The target is a DUF465 domain-containing protein from Microvirga, and the sequence shown may be just one domain of it. The binder is a nanobody (VHH).

Target sequence: MSTHVDYQPVQSASGPRRIYSPDLLPHMQSLLAEIADLDCALEKDLQATKNSSYSEAHKSELIQELKRRHRERHTPIAMELAALEKKVAQELQL

Starting nanobody: QVQLVESGGGLVQAGGSLRLSCAASGSSFIPFLAGWYRQAPGKQRELVAAITLSGIAVYADSVKGRFTLSRDNAKNTVYLQMNSLKPEDTAVYYCNVNYYQPYWGQGTQVTVSS

Co-folded model of the target and the binder:
Amino acid sequence: MSTHVDYQPVQSASGPRRIYSPDLLPHMQSLLAEIADLDCALEKDLQATKNSSYSEAHKSELIQELKRRHRERHTPIAMELAALEKKVAQELQL
Amino acid sequence: QVQLVESGGGLVQAGGSLRLSCAASGSSFIPFLAGWYRQAPGKQRELVAAITLSGIAVYADSVKGRFTLSRDNAKNTVYLQMNSLKPEDTAVYYCNVNYYQPYWGQGTQVTVSS
């Protein structure tokens, strides 16, 4: 598999380099990209709703529905990312 | 209620540097994920860099080697060091943190002149 993302050493000018498992970094990057897409899409839709000509009551209903749909999609991805983060933290404590 | 306070944007010549800061105020929570996004006129908001609680950072290909993301969890602050700036880096830069849901800053303008 070619590396589309740099091998990620520790971001420290004076510290030793840290080497992450190749499988963990690409998976975390994929989940980060998914979260980024969902977050950007929600913000776009919220701004469109706030700028619309709908009544304030209708805007409130739409905003709540947008946030609900986002949470449904976002939560499983964020939980998977959090689980990977715990795995990395545990390996660093070895 | 979480407020994100961004600073460090401005006007700079190509080849120059800027350091962006984003501090979360009014809360003791430490976000699992924090980062920076940017939006140029007429374009979609895009991820620039993100950093996890343990310090794993990822970067967009267009900024690798030029930008460095770091976080100070004691101050609940994220920093973006931007070096070798190019005119195509011109955008509004938004701080983003995630803790069960996204939180956005209001954005800070970065303008890179030739």

Residues are numbered sequentially along each chain, not by an antibody scheme. The site is almost entirely helical, spanning target L25 to K44 and H70 to V88. It combines a nonpolar patch around M28, L32, A36 and L81 with histidines H70 and H74 and the acids D39, E43 and E85. All structures here are predictions, and every effect on binding is computed from them rather than measured.

In the starting model, the binder's CDR2 meets target M28, L32 and E85, its CDR1 touches L32 and L81, and its CDR3 reaches D39, H70 and H74. Framework residues cover the target's A36 to E43 stretch. Each candidate mutates the incumbent, the best design so far, and is compared with it.

## Candidate 1: Y99D

With Y99D in CDR3, predicted binding is stronger. Neither the tyrosine nor the aspartate keeps a steady contact with the target, so the effect is probably indirect. The nanobody shifts, its Y100 settles against target A78 and M79, and its I56 leaves target Y20. A smaller, charged neighbour may let Y100 sit better, though the contacts do not establish this. The candidate becomes the incumbent.

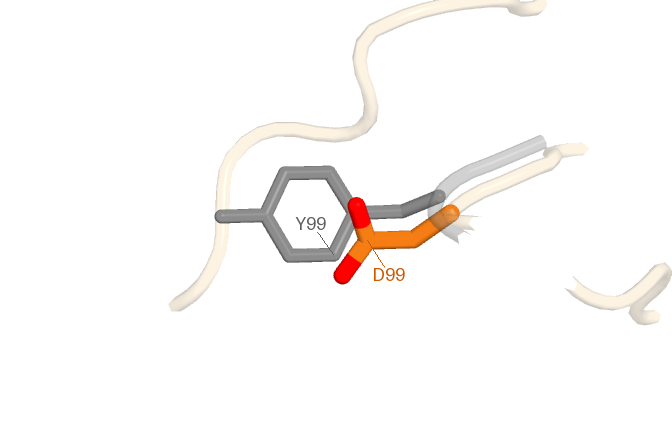
Y99D, with no target residue near enough to draw; close-ups show old side chains in gray, new ones in orange and target residues in blue. These views use one predicted model apiece and draw its polar contacts as dashes; a bond that most other predictions lack is treated as absent in the text.

## Candidate 2: T52R and Y100S

The calculation heavily disfavors T52R in CDR2 combined with Y100S in CDR3. In the incumbent, binder T52 both packs against target E85 and hydrogen-bonds to it, while Y100 lies on target A78 and M79 and bonds to H74 through its backbone. The mutant cannot be placed reliably on the target, so there are no new contacts to read. Crowding by arginine and loss of the aromatic ring are both plausible causes, and this pair cannot separate them.

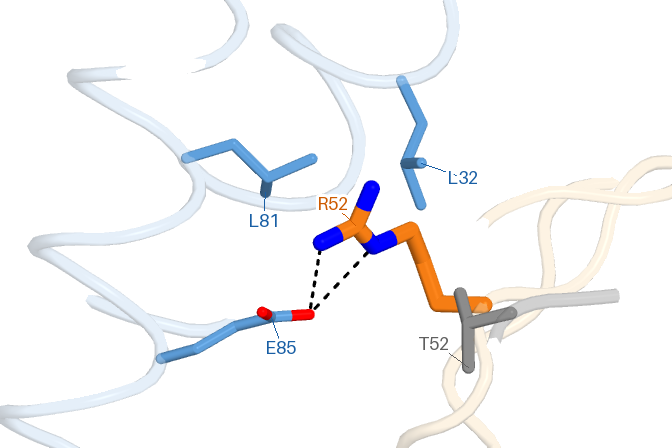
T52R, shown with target L32, L81 and E85.

## Candidate 3: P102S

P102S in CDR3 leaves predicted binding about the same. The proline rests against target D39 and H70, whereas serine hydrogen-bonds to D39. Elsewhere, binder T52 gains contact with L32, the A57 backbone bonds to Q29, and W104 bonds to E43. The polar gains may simply offset the lost packing, and the incumbent keeps its proline.

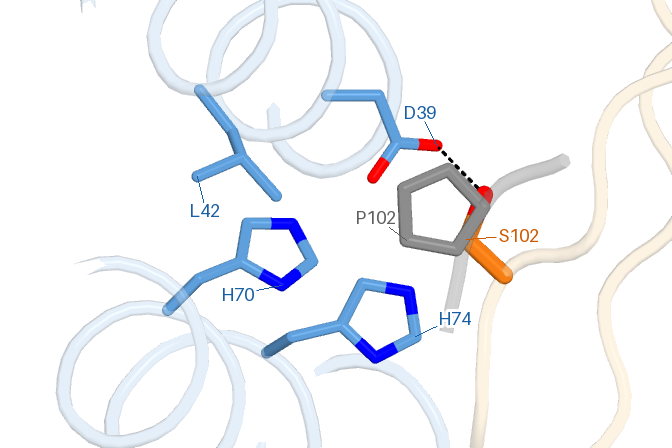
P102S, shown with target D39, L42, H70 and H74.

## Candidate 4: Y100R

Predicted binding is weaker with Y100R in CDR3. The tyrosine's packing on target A78 and M79 disappears, along with its backbone bond to H74. The nanobody adopts a different pose, in which arginine only grazes target N51. A flexible, charged side chain seems a poor substitute for a ring on that nonpolar surface, and Y100 stays.

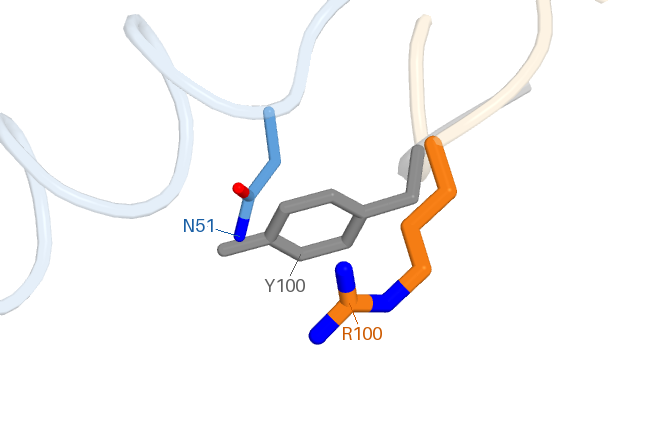
Y100R, shown with target N51 and with the old binder laid onto the new pose.

## Candidate 5: T52K

T52K in CDR2 is strongly disfavored by the calculation. Lysine might seem a natural partner for target E85, yet replacing the threonine that packs and hydrogen-bonds there leaves no trustworthy model of the complex. This time the mutation stands alone, so position 52 is responsible. The likely explanation is that a compact side chain fits beside E85 and a long one does not, whatever its charge.

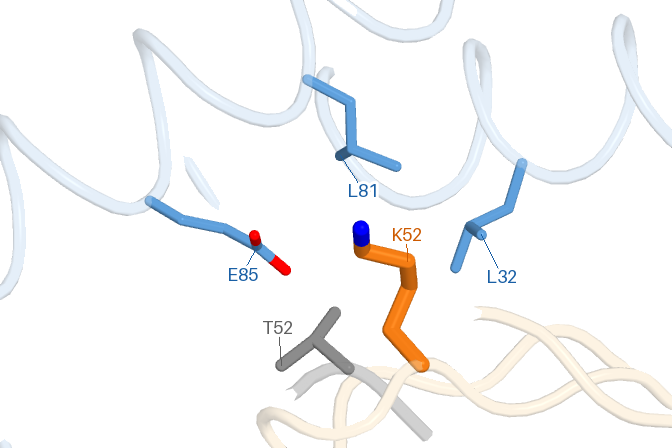
T52K, shown with target L32, L81 and E85.

## Candidate 6: L53R

One position along in CDR2, L53R makes little difference to predicted binding. Leucine hydrogen-bonds to target E85 through its backbone, and arginine keeps that bond despite a shift in pose. No salt bridge appears. Because the contact belongs to the main chain, the side chain probably matters little here. The mutation is not carried forward.

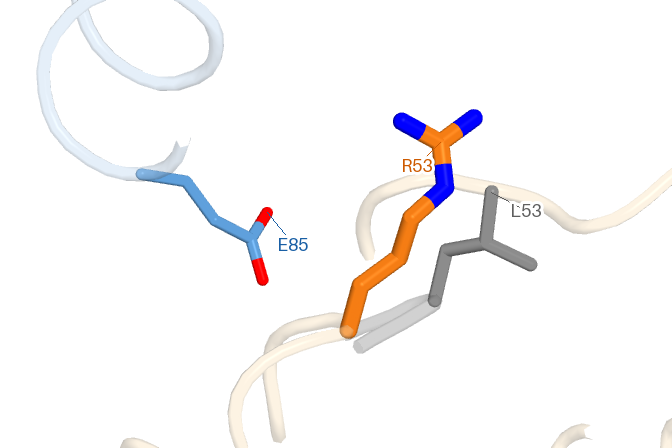
L53R, shown with target E85.

## Candidate 7: N98R

N98R in CDR3 weakens predicted binding. Asparagine hydrogen-bonds to target D39 and H74. Arginine looks richer locally, forming a salt bridge with D39, keeping a bond to H74 and packing against both as well as I35. However, the nanobody shifts, binder F32 loses target A78, and Y100 loses A78 and M79. Making room for the longer side chain appears to cost more than the salt bridge returns, so N98 remains.

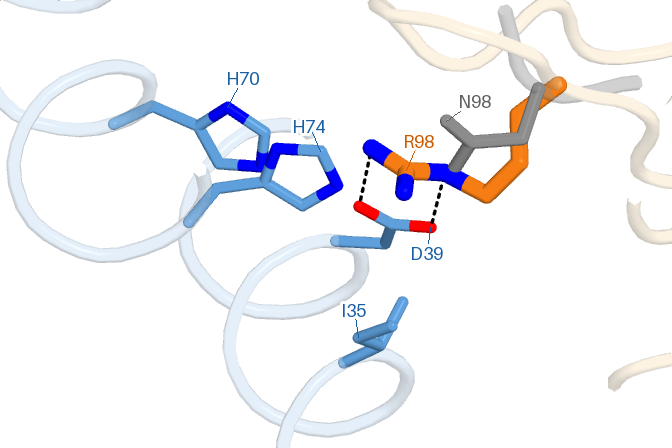
N98R, shown with target I35, D39, H70 and H74.

## Candidate 8: T52N and P102D

Pairing T52N in CDR2 with P102D in CDR3 makes predicted binding far weaker. Binder T52 had engaged target E85, and P102 had rested on D39 and H70, but the mutant yields no dependable pose. Asparagine lacks threonine's methyl group and branched shape, while aspartate would put a negative charge beside D39. Either could do the damage, and neither is kept.

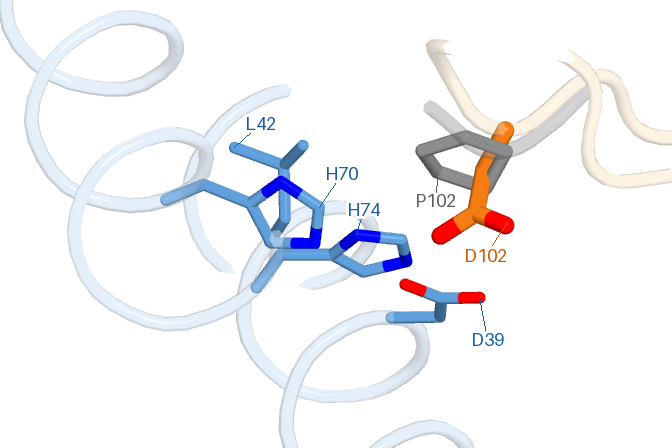
P102D, with the variant laid onto the earlier design's pose, beside target D39, L42, H70 and H74.

## Candidate 9: V58I

The calculation favors V58I in CDR2. Valine packs against target Q29 and L32, and isoleucine keeps both while reaching A33 and V5. Nearby, binder A50 comes to rest on L32 and the A57 backbone bonds to Q29. The added carbon probably fills spare room on this largely nonpolar surface and helps seat the neighbouring residues. This candidate, carrying Y99D and V58I, is the new incumbent.

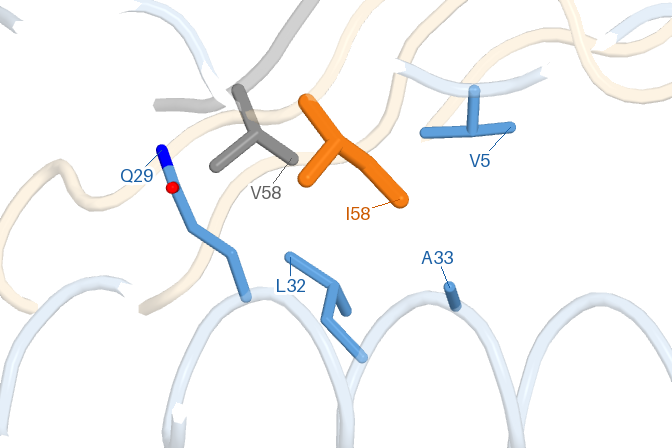
V58I, shown with target V5, Q29, L32 and A33.

## Candidate 10: I56R

Predicted binding is much weaker with I56R in CDR2. Isoleucine lies against target L25 and M28, and with arginine in its place no convincing complex emerges. Those hydrophobic partners offer nothing to compensate a charge, which, together with arginine's length, probably explains the result. The incumbent stands.

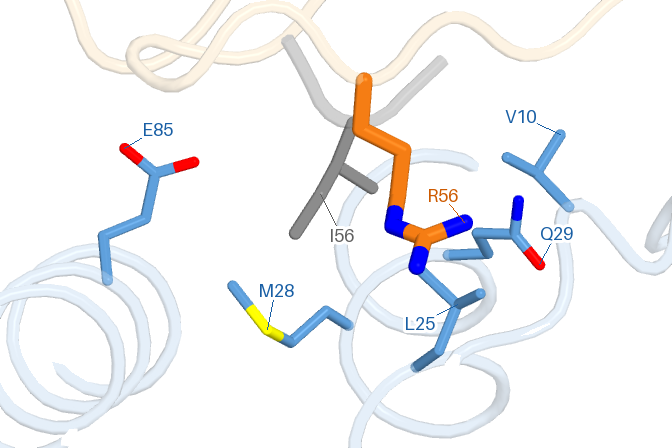
I56R, with the variant laid onto the earlier design's pose, beside target V10, L25, M28, Q29 and E85.

## Candidate 11: L33S and I56V

Together, L33S in CDR1 and I56V in CDR2 give stronger predicted binding. Binder L33 had packed against target L32, I35 and L81, whereas serine only brushes L32. Valine at 56 keeps M28 but gives up L25. Binder T52 gains contact with L32, and Y100 loosens from M79.

With so much packing lost, the contacts do not readily explain the gain. Smaller side chains may let the nanobody settle more comfortably, but neither mutation can be credited alone. Both join Y99D and V58I in the incumbent.

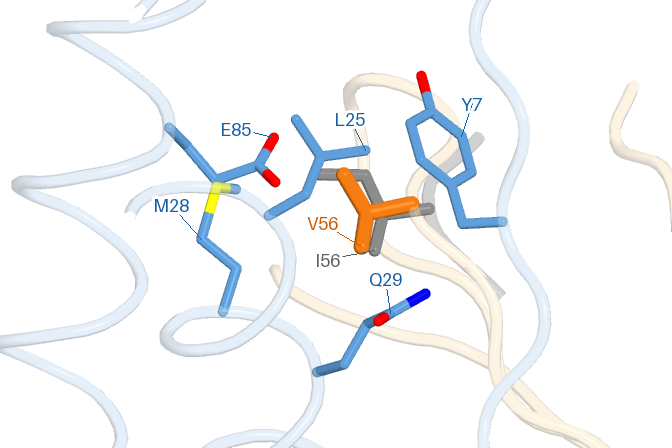
I56V, shown with target Y7, L25, M28, Q29 and E85.

## Candidate 12: Y100G

Y100G in CDR3 is disfavored by the calculation. In the incumbent, the tyrosine only skims target H74, T75, A78 and M79, and glycine offers just a backbone bond to H74. Even light coverage by the ring may be useful, or glycine may make the loop too flexible. As with arginine earlier, the replacement does not match tyrosine and is dropped.

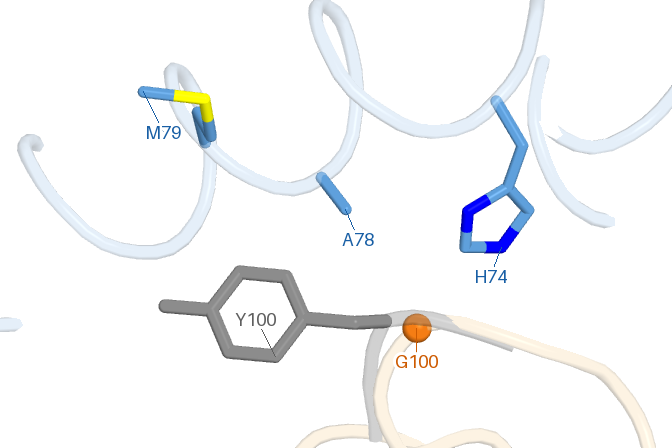
Y100G, shown with target H74, A78 and M79.

## Candidate 13: I58V and Y100G

Combining the CDR2 reversion I58V with Y100G in CDR3 yields weaker predicted binding. Valine holds target Q29 and L32 but loses A33, and glycine again trades the ring's light contacts for a backbone bond to H74. Binder F32 picks up target I35 and H74, without making up the difference. The result agrees with the earlier single mutations at both positions, though their shares here are unknown. The incumbent is unchanged.

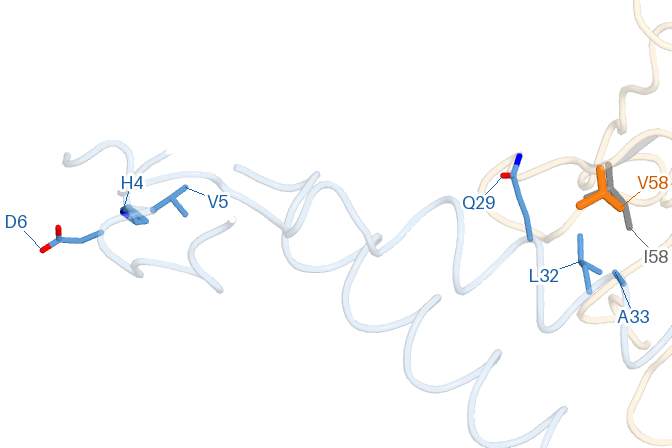
I58V, shown with target H4, V5, D6, Q29, L32 and A33.

## Candidate 14: P31I

P31I in CDR1 is essentially neutral in the calculation. Neither residue makes lasting contact with the target. Binder N96 gains a hydrogen bond to target D39 and Y100 regains its packing on M79, but these bring no clear benefit. Position 31 seems peripheral, and the proline is retained.

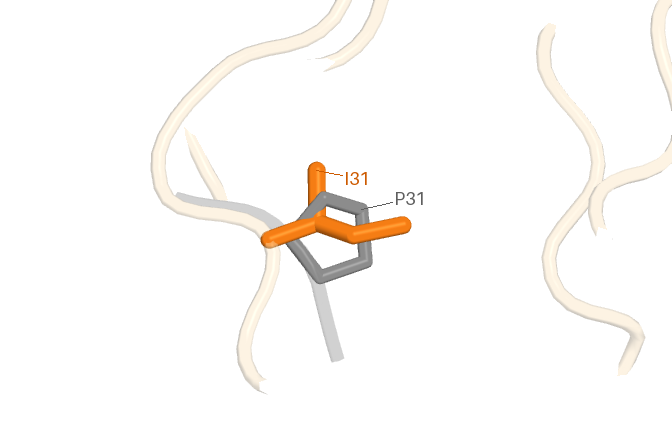
P31I, with no target residue near enough to draw.

## Candidate 15: I58V and Q101D

Predicted binding weakens when I58V in CDR2 is paired with Q101D in CDR3. Binder Q101 only brushes target R71 and H74, while aspartate forms a salt bridge with R71. Valine again loses target A33, although binder F32 gains I35 and H74 and Y100 packs against T75. The earlier preference for isoleucine makes the reversion a likely contributor. The salt bridge does not rescue the pair, and its value alone is untested. Neither mutation is adopted.

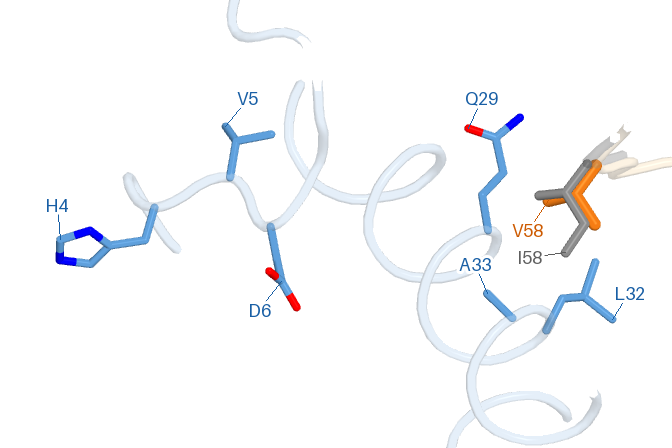
I58V, shown with target H4, V5, D6, Q29, L32 and A33.

## Candidate 16: S54L and V56I

With S54L and V56I, both in CDR2, predicted binding is roughly unchanged. Binder S54 hydrogen-bonds to target E85 through both backbone and side chain. Leucine keeps the backbone bond and replaces the other with packing against E85, V88 and A89. Isoleucine at 56 recovers target L25 alongside M28, and binder F32 gains I35. The extra nonpolar contact may balance the lost hydrogen bond, though the two mutations are not separated. The incumbent holds.

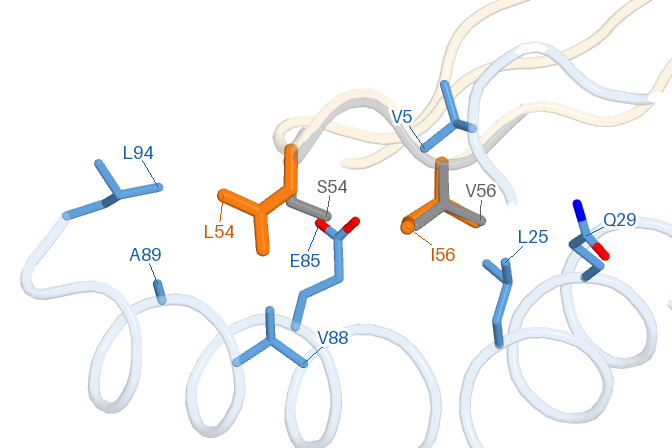
V56I and S54L, shown with target V5, L25, Q29, E85, V88, A89 and L94.

## What the predictions favor

The best design overall is candidate 11, carrying L33S, I56V, V58I and Y99D. Its predicted binding is far stronger than that of the starting nanobody, and its interface is modelled with confidence.

Final nanobody: QVQLVESGGGLVQAGGSLRLSCAASGSSFIPFSAGWYRQAPGKQRELVAAITLSGVAIYADSVKGRFTLSRDNAKNTVYLQMNSLKPEDTAVYYCNVNDYQPYWGQGTQVTVSS

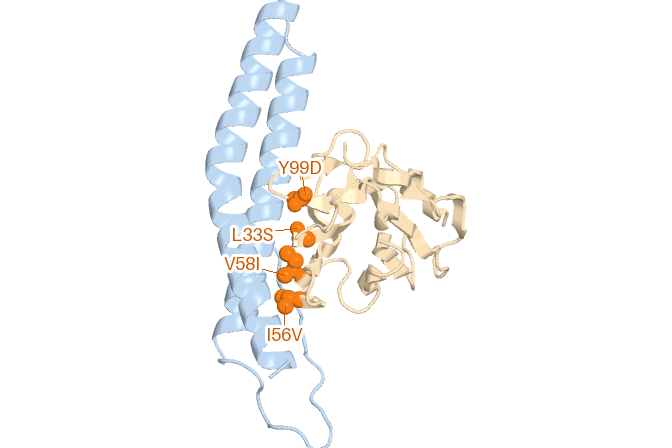
The final complex, with the target in pale blue, the binder in pale orange and side chains that differ from the start as orange spheres.

In CDR2, the predictions favor a compact polar grip on target E85 next to aliphatic packing. Binder T52 bonds to E85 and touches L32 and L81, supported by the backbones of L53 and S54 and by the S54 hydroxyl. Every candidate that replaces T52 fares far worse, although only lysine is tested alone. Position 56 suits valine or isoleucine against target M28, and position 58 prefers isoleucine to valine over Q29, L32 and A33.

In CDR3, the calculation favors the short, neutral N98 between target D39 and H74, tyrosine at 100, and aspartate over tyrosine at 99, which has no steady target contact. Proline and serine serve about equally at 102, beside D39. In CDR1, F32 rests on target A78 and A82, and serine at 33 is favored together with V56. The framework contacts are never tested by mutation: Y37 and L47 cover target A36, W104 meets D39, and R45 forms a salt bridge with E43.

The main thing to avoid is adding long, positive side chains simply because the site is acidic. Lysine at 52 and arginine at 56, 98 or 100 all weaken predicted binding, and arginine at 53 adds nothing. Glycine at 100 is also disfavored. Across these models, side chains that fit the available space and preserve the surrounding packing do better than those that merely add a salt bridge.